Researcher: The target is the transcription regulator PadR N-terminal domain-containing protein: MAVNVDNIKAQMRKGILEYCILSIISRGDSYASAIISELKAAEMIVVEGTLYPILTRQKNQGLLSYRWEESPQGPPRKYYTITDLGREYLAALDVAWQEFVTQIGMIRNGSVNR

The starting minibinder is: GIKELAKELKEVVKEMYEKMPEFKDEIKPYLNEFLELFKKLVNGEASKLETIDLASNVYEFLDLKFYPKLDDDGKEAIKKLFNVIKKLEDMQ

Structure prediction before any mutation:
Amino acid sequence: MAVNVDNIKAQMRKGILEYCILSIISRGDSYASAIISELKAAEMIVVEGTLYPILTRQKNQGLLSYRWEESPQGPPRKYYTITDLGREYLAALDVAWQEFVTQIGMIRNGSVNR
Amino acid sequence: GIKELAKELKEVVKEMYEKMPEFKDEIKPYLNEFLELFKKLVNGEASKLETIDLASNVYEFLDLKFYPKLDDDGKEAIKKLFNVIKKLEDMQ
């Protein structure tokens, strides 16, 4: 029976994207189009339909807040800022992802014996 | 209140179709999503906070994608859409 990896990829990508988005905002308040541009510069192509649910979830979890800011060339935009809880969560994610990457590498390379 | 604001949204949507005729087919799904969100709010099927969050996302997408392409009349219509969201946000 063939294994369907699409669901697994989607779950892995969602967790990675949430971490990346929170990291971007931790370096400075940002808005959706700037976040998309920064992800694209890192070759992580993300569309608005994927980004907005993540931002909404992180806001509802208390990891982000937002304010309306005037734009020089357009109408007001939501500017997201990371909360204290968001920084705490990000710090835990930093540790968790580093450990995860290391553990997977050890298993794949057969290095656990050392 | 909320019923009056939903009526205001319907008028803004009508104006947007009039002011953005070259984008009508492209914007229709997003404007329909806006109307549906407010319809659910009026019917008690969604909270004010949930409606603000979701409507804001639709507005930001319209702003990001279409605002730079619009003439002054179209830009004004998008600003009116923001004002509907802001009025809802300012309600207790």
């Amino acid at each position: 029976m063939a294994v369907n990896v699409d669901n697994i990829k989607a779950q892995m990508r969602k967790g990675i994207l949430e971490y990346c988005i929170l990291s971007i905002i931790s370096r400075g308040d940002s808005y959706a189009s700037a976040i998309i541009s920064e992800l694209k510069a890192a070759e992580m192509i993300v569309v608005e339909g994927t980004l907005y649910p993540i931002l909404t979830r992180q806001k509802n979890q208390g990891l982000l807040s937002y304010r309306w800011e005037e734009s020089p060339q357009g109408p007001p935009r939501k500017y997201y800022t990371i909360t204290d809880l968001g920084r705490e969560y990000l710090a835990a994610l930093d540790v968790a992802w580093q450990e995860f990457v290391t553990q997977i590498g050890m298993i794949r390379n057969g290095s656990v014996n050392r | 209140g909320i019923k009056e604001l939903a009526k205001e949204l319907k008028e803004v949507v009508k104006e947007m179709y009039e002011k953005m005729p070259e984008f009508k087919d492209e914007i229709k799904p997003y404007l329909n999503e806006f109307l549906e969100l407010f319809k659910k709010l009026v019917n008690g099927e969604a909270s004010k906070l949930e409606t603000i969050d979701l409507a804001s996302n639709v507005y930001e997408f319209l702003d990001l994608k279409f605002y730079p392409k619009l003439d002054d009349d179209g830009k004004e219509a998008i600003k009116k859409l923001f004002n509907v969201i802001k009025k809802l946000e300012d309600m207790q």

Modeller: All the complexes and binding outcomes here are computed, not measured.

Researcher: Is swapping the binder's glutamate 60 to aspartate predicted to be an improvement?

Modeller: Yes, an improvement. The starting binder has no reliable placement, whereas Asp60, on helix 3, hydrogen-bonds to the target's Tyr52 and the backbone of its Lys78. Being one carbon shorter probably lets the carboxylate fit between them. This mutant becomes the baseline.

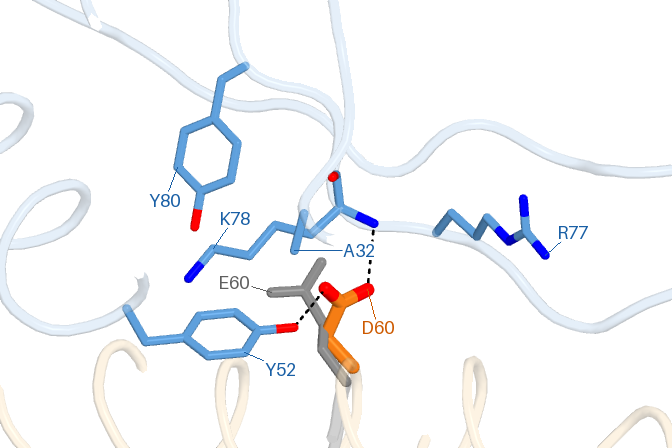
Glutamate 60 to aspartate near target Tyr52 and Lys78, with the old side chain gray, the new one orange and target residues blue. In every panel, a dashed line is a polar contact in that particular model; the text follows the consensus of the predictions, so the two can differ.

Researcher: How does binding shift, if at all, with glutamate 89 to tyrosine?

Modeller: Predicted binding shifts sharply downward. Glu89, on helix 4, hydrogen-bonds to target Trp68. With tyrosine the binder's placement becomes uncertain, perhaps because the bulky ring cannot reproduce that bond.

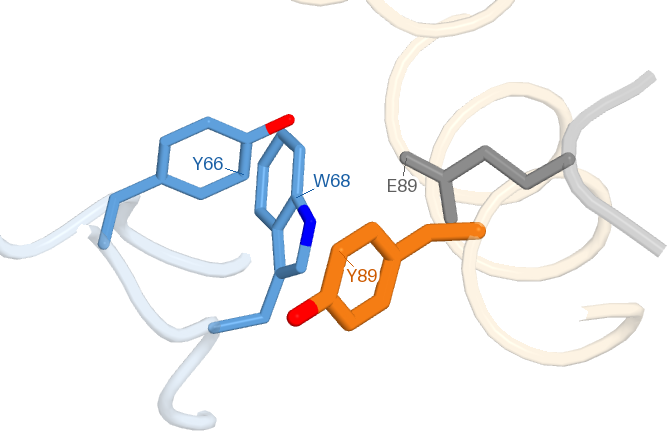
Glutamate 89 to tyrosine, with target Tyr66 and Trp68.

Researcher: Is lysine 79 to serine tolerated without loss of affinity?

Modeller: No, predicted affinity drops. Either residue touches target Pro75 from helix 4, but contacts rearrange elsewhere. Binder Asp60 gains a salt bridge to target Lys78 and loses its hydrogen bond to Tyr52, while binder Asn57 loses its bond to Lys78. The losses may outweigh the gains.

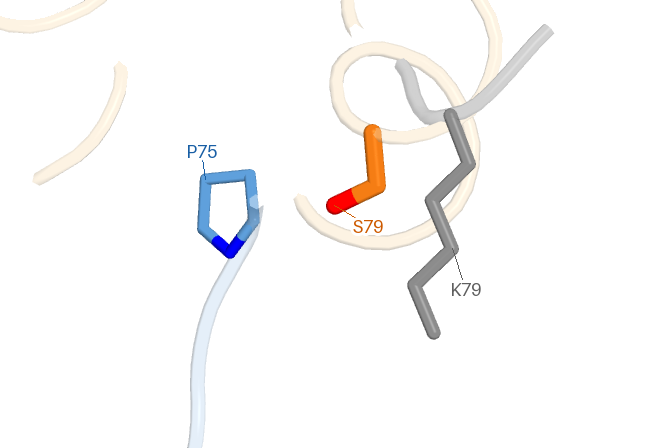
Lysine 79 to serine, beside target Pro75.

Researcher: Does lysine 65 to arginine improve on the baseline?

Modeller: Yes, a large predicted improvement. Neither side chain makes lasting contact with the target from this helix 3 position, so the contacts don't explain it. Arg65 joins Asp60 in the baseline.

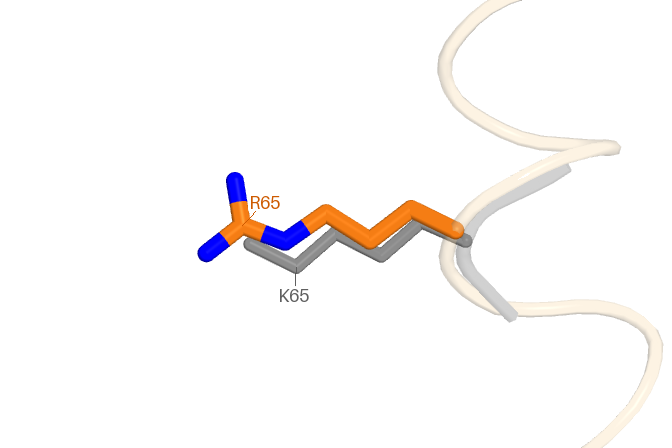
Lysine 65 to arginine, with no target residue close enough to draw.

Researcher: Which way does binding move with leucine 64 to aspartate?

Modeller: Downward, in the prediction. Leu64, on helix 3, rests against target Tyr31 and Arg77. Aspartate instead makes a hydrogen bond to target Ser33 and a salt bridge to Arg77. These may not repay the lost nonpolar contact and the cost of stripping water from a charge.

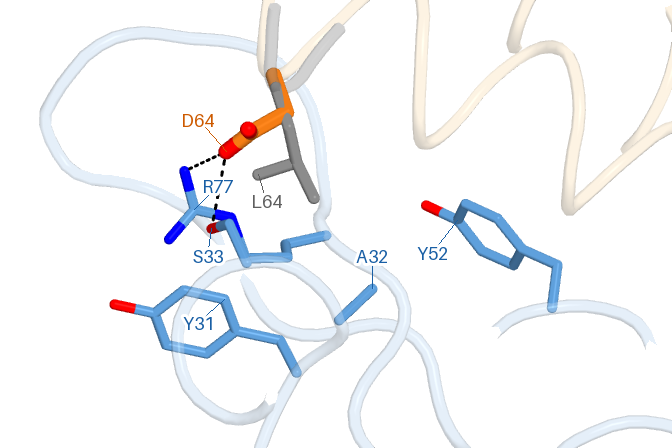
Leucine 64 to aspartate, among target Tyr31, Ser33 and Arg77.

Researcher: Does affinity hold with lysine 79 to tryptophan?

Modeller: Yes, and predicted affinity even improves. Lysine only grazes target Pro75, while tryptophan lies across the target's Gly74, Pro75 and Pro76. Its broad ring probably suits this loop, where glycine exposes the backbone and prolines offer nonpolar surfaces. Trp79 enters the baseline.

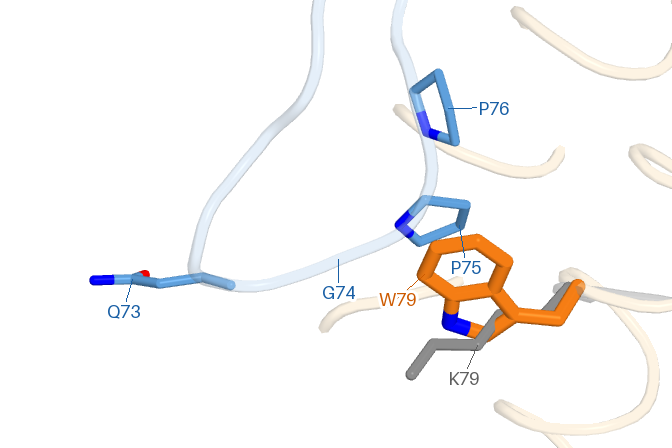
Lysine 79 to tryptophan, by target Gly74, Pro75 and Pro76.

Researcher: Would aspartate 60 to leucine be an improvement?

Modeller: No, it is predicted to be a big step backward. Leucine still touches target Tyr52 and Lys78, but lacks aspartate's hydrogen bonds to them. Binder Ser56 and Asn57 also lose their bonds to Lys78, suggesting that Asp60 supports a wider polar network.

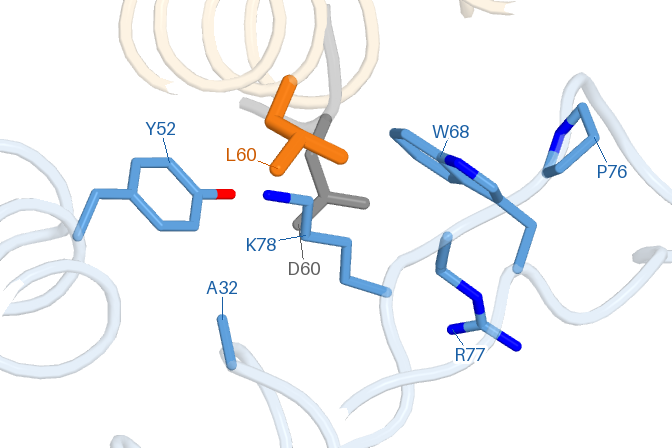
Aspartate 60 to leucine, with target Tyr52 and Lys78.

Researcher: What happens to binding with phenylalanine 82 to methionine?

Modeller: Modelled binding falls steeply. Phe82, on helix 4, nestles against target Trp68 and Pro76, and the mutant has no dependable docked position. Methionine is also nonpolar, but its flexible chain probably cannot replace a flat ring against these cyclic side chains.

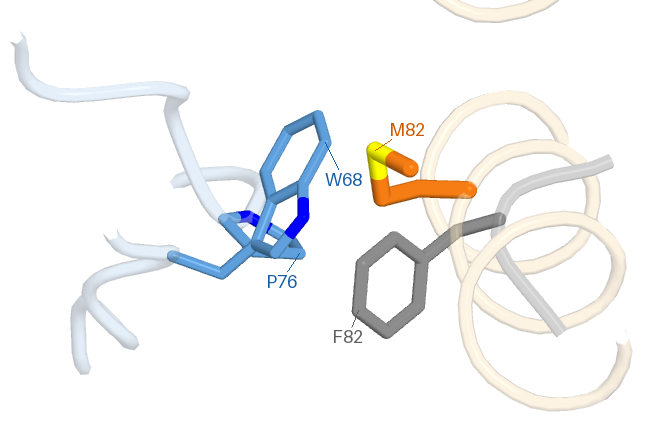
Phenylalanine 82 to methionine, beside target Trp68 and Pro76.

Researcher: Is glutamate 89 to isoleucine tolerated?

Modeller: No, much of the predicted affinity is lost. Isoleucine touches target Trp68, but its side chain cannot accept a hydrogen bond. Binder Asp60 also loses its bond to the target's Lys78 backbone, and binder Leu64 leaves target Tyr31. Nonpolar contact seems a poor substitute here.

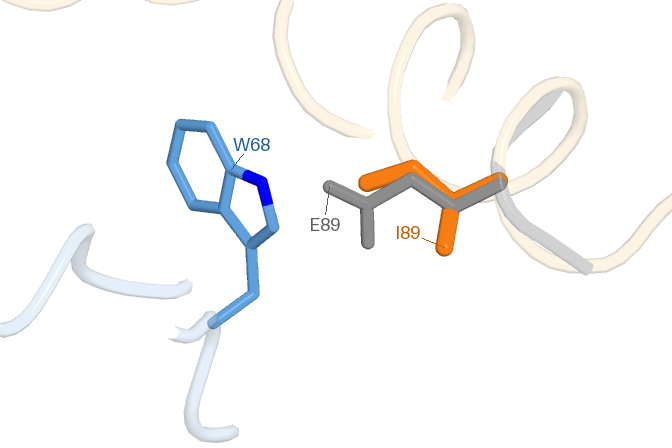
Glutamate 89 to isoleucine near target Trp68, with the old binder laid onto the new pose.

Researcher: Does aspartate 63 to tryptophan beat the baseline?

Modeller: No, a predicted step backward. Asp63, on helix 3, touches target Pro75. Tryptophan also reaches the target's Gln73, Gly74 and Arg77, and hydrogen-bonds to the Pro75 backbone. However, binder Leu64 loses its hold on target Tyr31 and Arg77, so the ring may gain its contacts at a neighbor's expense.

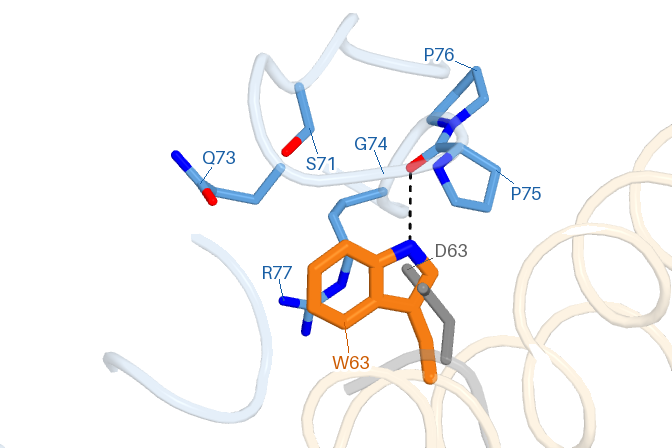
Aspartate 63 to tryptophan, with target Gln73, Gly74, Pro75 and Arg77.

Researcher: How does binding respond to glutamate 89 to valine?

Modeller: It shifts far downward in the prediction. Valine's side chain cannot make glutamate's hydrogen bond to target Trp68, and no convincing complex emerges. Together with tyrosine and isoleucine, this suggests the position needs a well-placed acceptor.

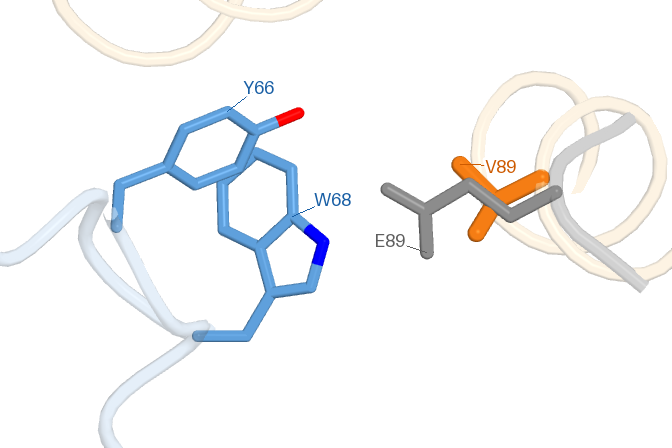
Glutamate 89 to valine near target Tyr66 and Trp68, with the mutant laid onto the earlier design's pose.

Researcher: With Trp79 now in the binder, is leucine 64 to aspartate tolerated?

Modeller: No, computed affinity is lost again. Aspartate makes the same trade, replacing leucine's nonpolar contact with target Tyr31 and Arg77 with polar links to Ser33 and Arg77. The preference for leucine holds in both backgrounds.

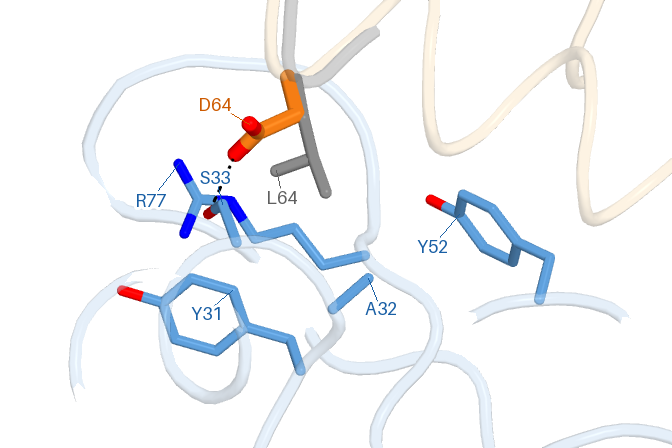
Leucine 64 to aspartate, beside target Tyr31, Ser33 and Arg77.

Researcher: Is serine 56 to asparagine an improvement?

Modeller: No, a large predicted setback. Ser56, on helix 3, tucks against target Trp68 and Lys78 and hydrogen-bonds to the lysine. The mutant cannot be placed with confidence. Asparagine is polar too, but may be too large for the space.

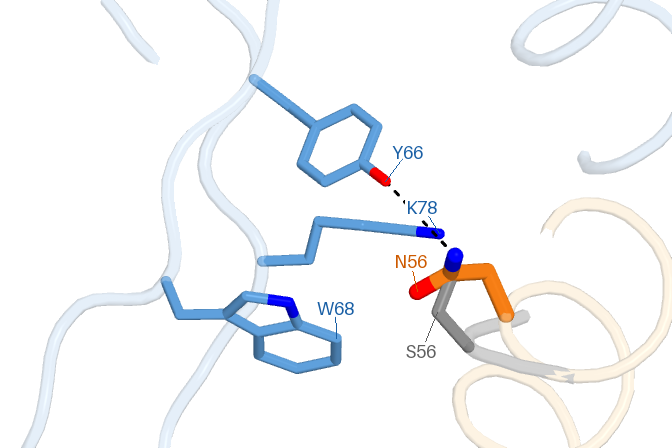
Serine 56 to asparagine, with target Tyr66, Trp68 and Lys78.

Researcher: Does binding shift with phenylalanine 61 to leucine?

Modeller: Predicted binding stays about the same. From helix 3, both residues lean on target Glu48 and Tyr52 and hydrogen-bond to Tyr52 through their own backbone. An aromatic ring therefore seems dispensable. The baseline keeps Phe61.

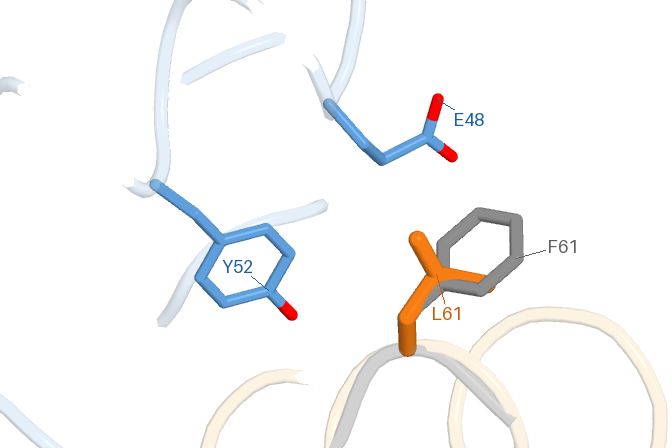
Phenylalanine 61 to leucine, beside target Glu48 and Tyr52.

Researcher: Can the binder take leucine 49 to tyrosine without losing affinity?

Modeller: Yes, with predicted affinity essentially unchanged. Leu49, on helix 3, only brushes target Lys59, and tyrosine finds no lasting partner, so the position appears peripheral. Leu49 stays.

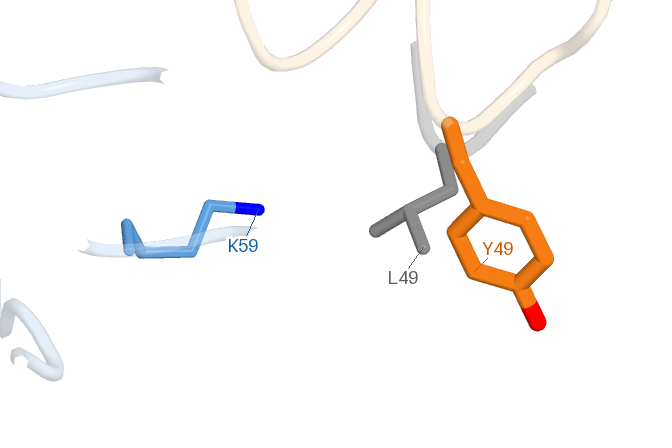
Leucine 49 to tyrosine, near target Lys59.

Researcher: Would serine 56 to tryptophan improve on the baseline?

Modeller: No, it is predicted to be far worse. Tryptophan still touches target Trp68 but gives up serine's contact and hydrogen bond with Lys78. Binder Asn57 and Asp60 lose their bonds to that lysine too. As with asparagine, excess bulk is a likely cause.

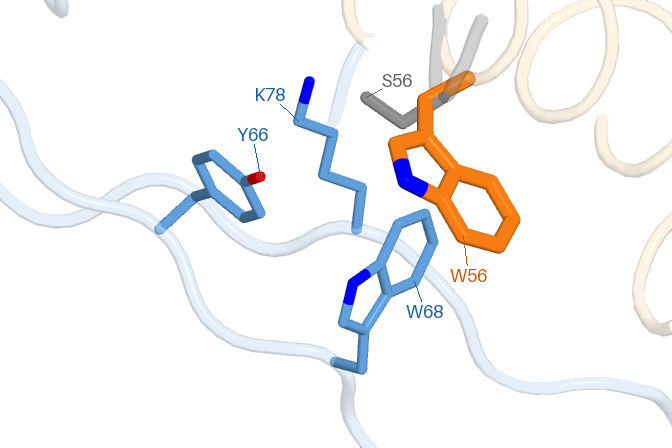
Serine 56 to tryptophan, among target Tyr66, Trp68 and Lys78.

Researcher: How does phenylalanine 61 to glutamate affect binding?

Modeller: Expected binding drops sharply. Glutamate keeps contact with target Tyr52, but puts a negative charge beside target Glu48, where the ring sits in the baseline. Since neutral leucine is tolerated, repulsion is the probable explanation.

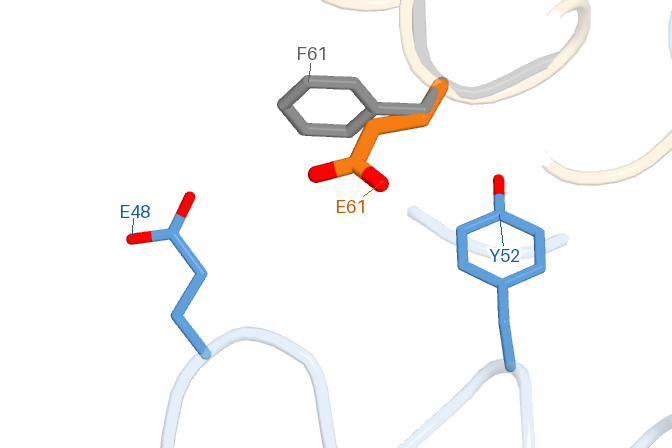
Phenylalanine 61 to glutamate, with target Glu48 and Tyr52.

Researcher: Which design comes out best overall?

Modeller: The one combining glutamate 60 to aspartate, lysine 65 to arginine and lysine 79 to tryptophan. It has a confidently modelled interface and is predicted to bind far better than the start. Its sequence is: GIKELAKELKEVVKEMYEKMPEFKDEIKPYLNEFLELFKKLVNGEASKLETIDLASNVYDFLDLRFYPKLDDDGKEAIWKLFNVIKKLEDMQ

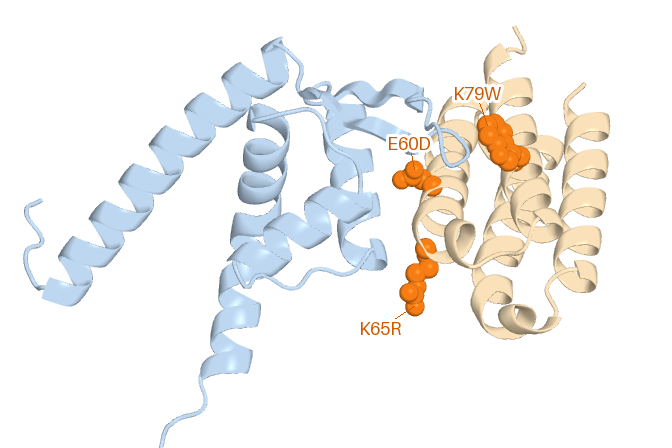
The whole final complex, with the target pale blue, the binder pale orange and side chains that differ from the start as orange spheres.

Researcher: What does this target want from a binder?

Modeller: The predictions favor a polar center on helix 3: a small serine at 56, asparagine at 57 and a short carboxylate at 60, together hydrogen-bonding to target Tyr52, Thr56 and Lys78. Beside these, they favor nonpolar side chains: phenylalanine or leucine at 61, and leucine at 64. Binder Asp53 pairs with target Lys59, and binder Tyr59 and Tyr67 meet the loop around target Pro75, though no swap tests these three or Asn57.

On helix 4, they favor Trp79 over that loop, Phe82 against target Trp68 and Pro76, and Glu89 hydrogen-bonded to that same Trp68. Binder Arg65 is also preferred, for reasons that remain unclear.

They argue against bulk at 56 or 63, a negative charge at 61 or 64, losing the ring at 82, and trading the hydrogen bonds at 60 or 89 for nonpolar contact.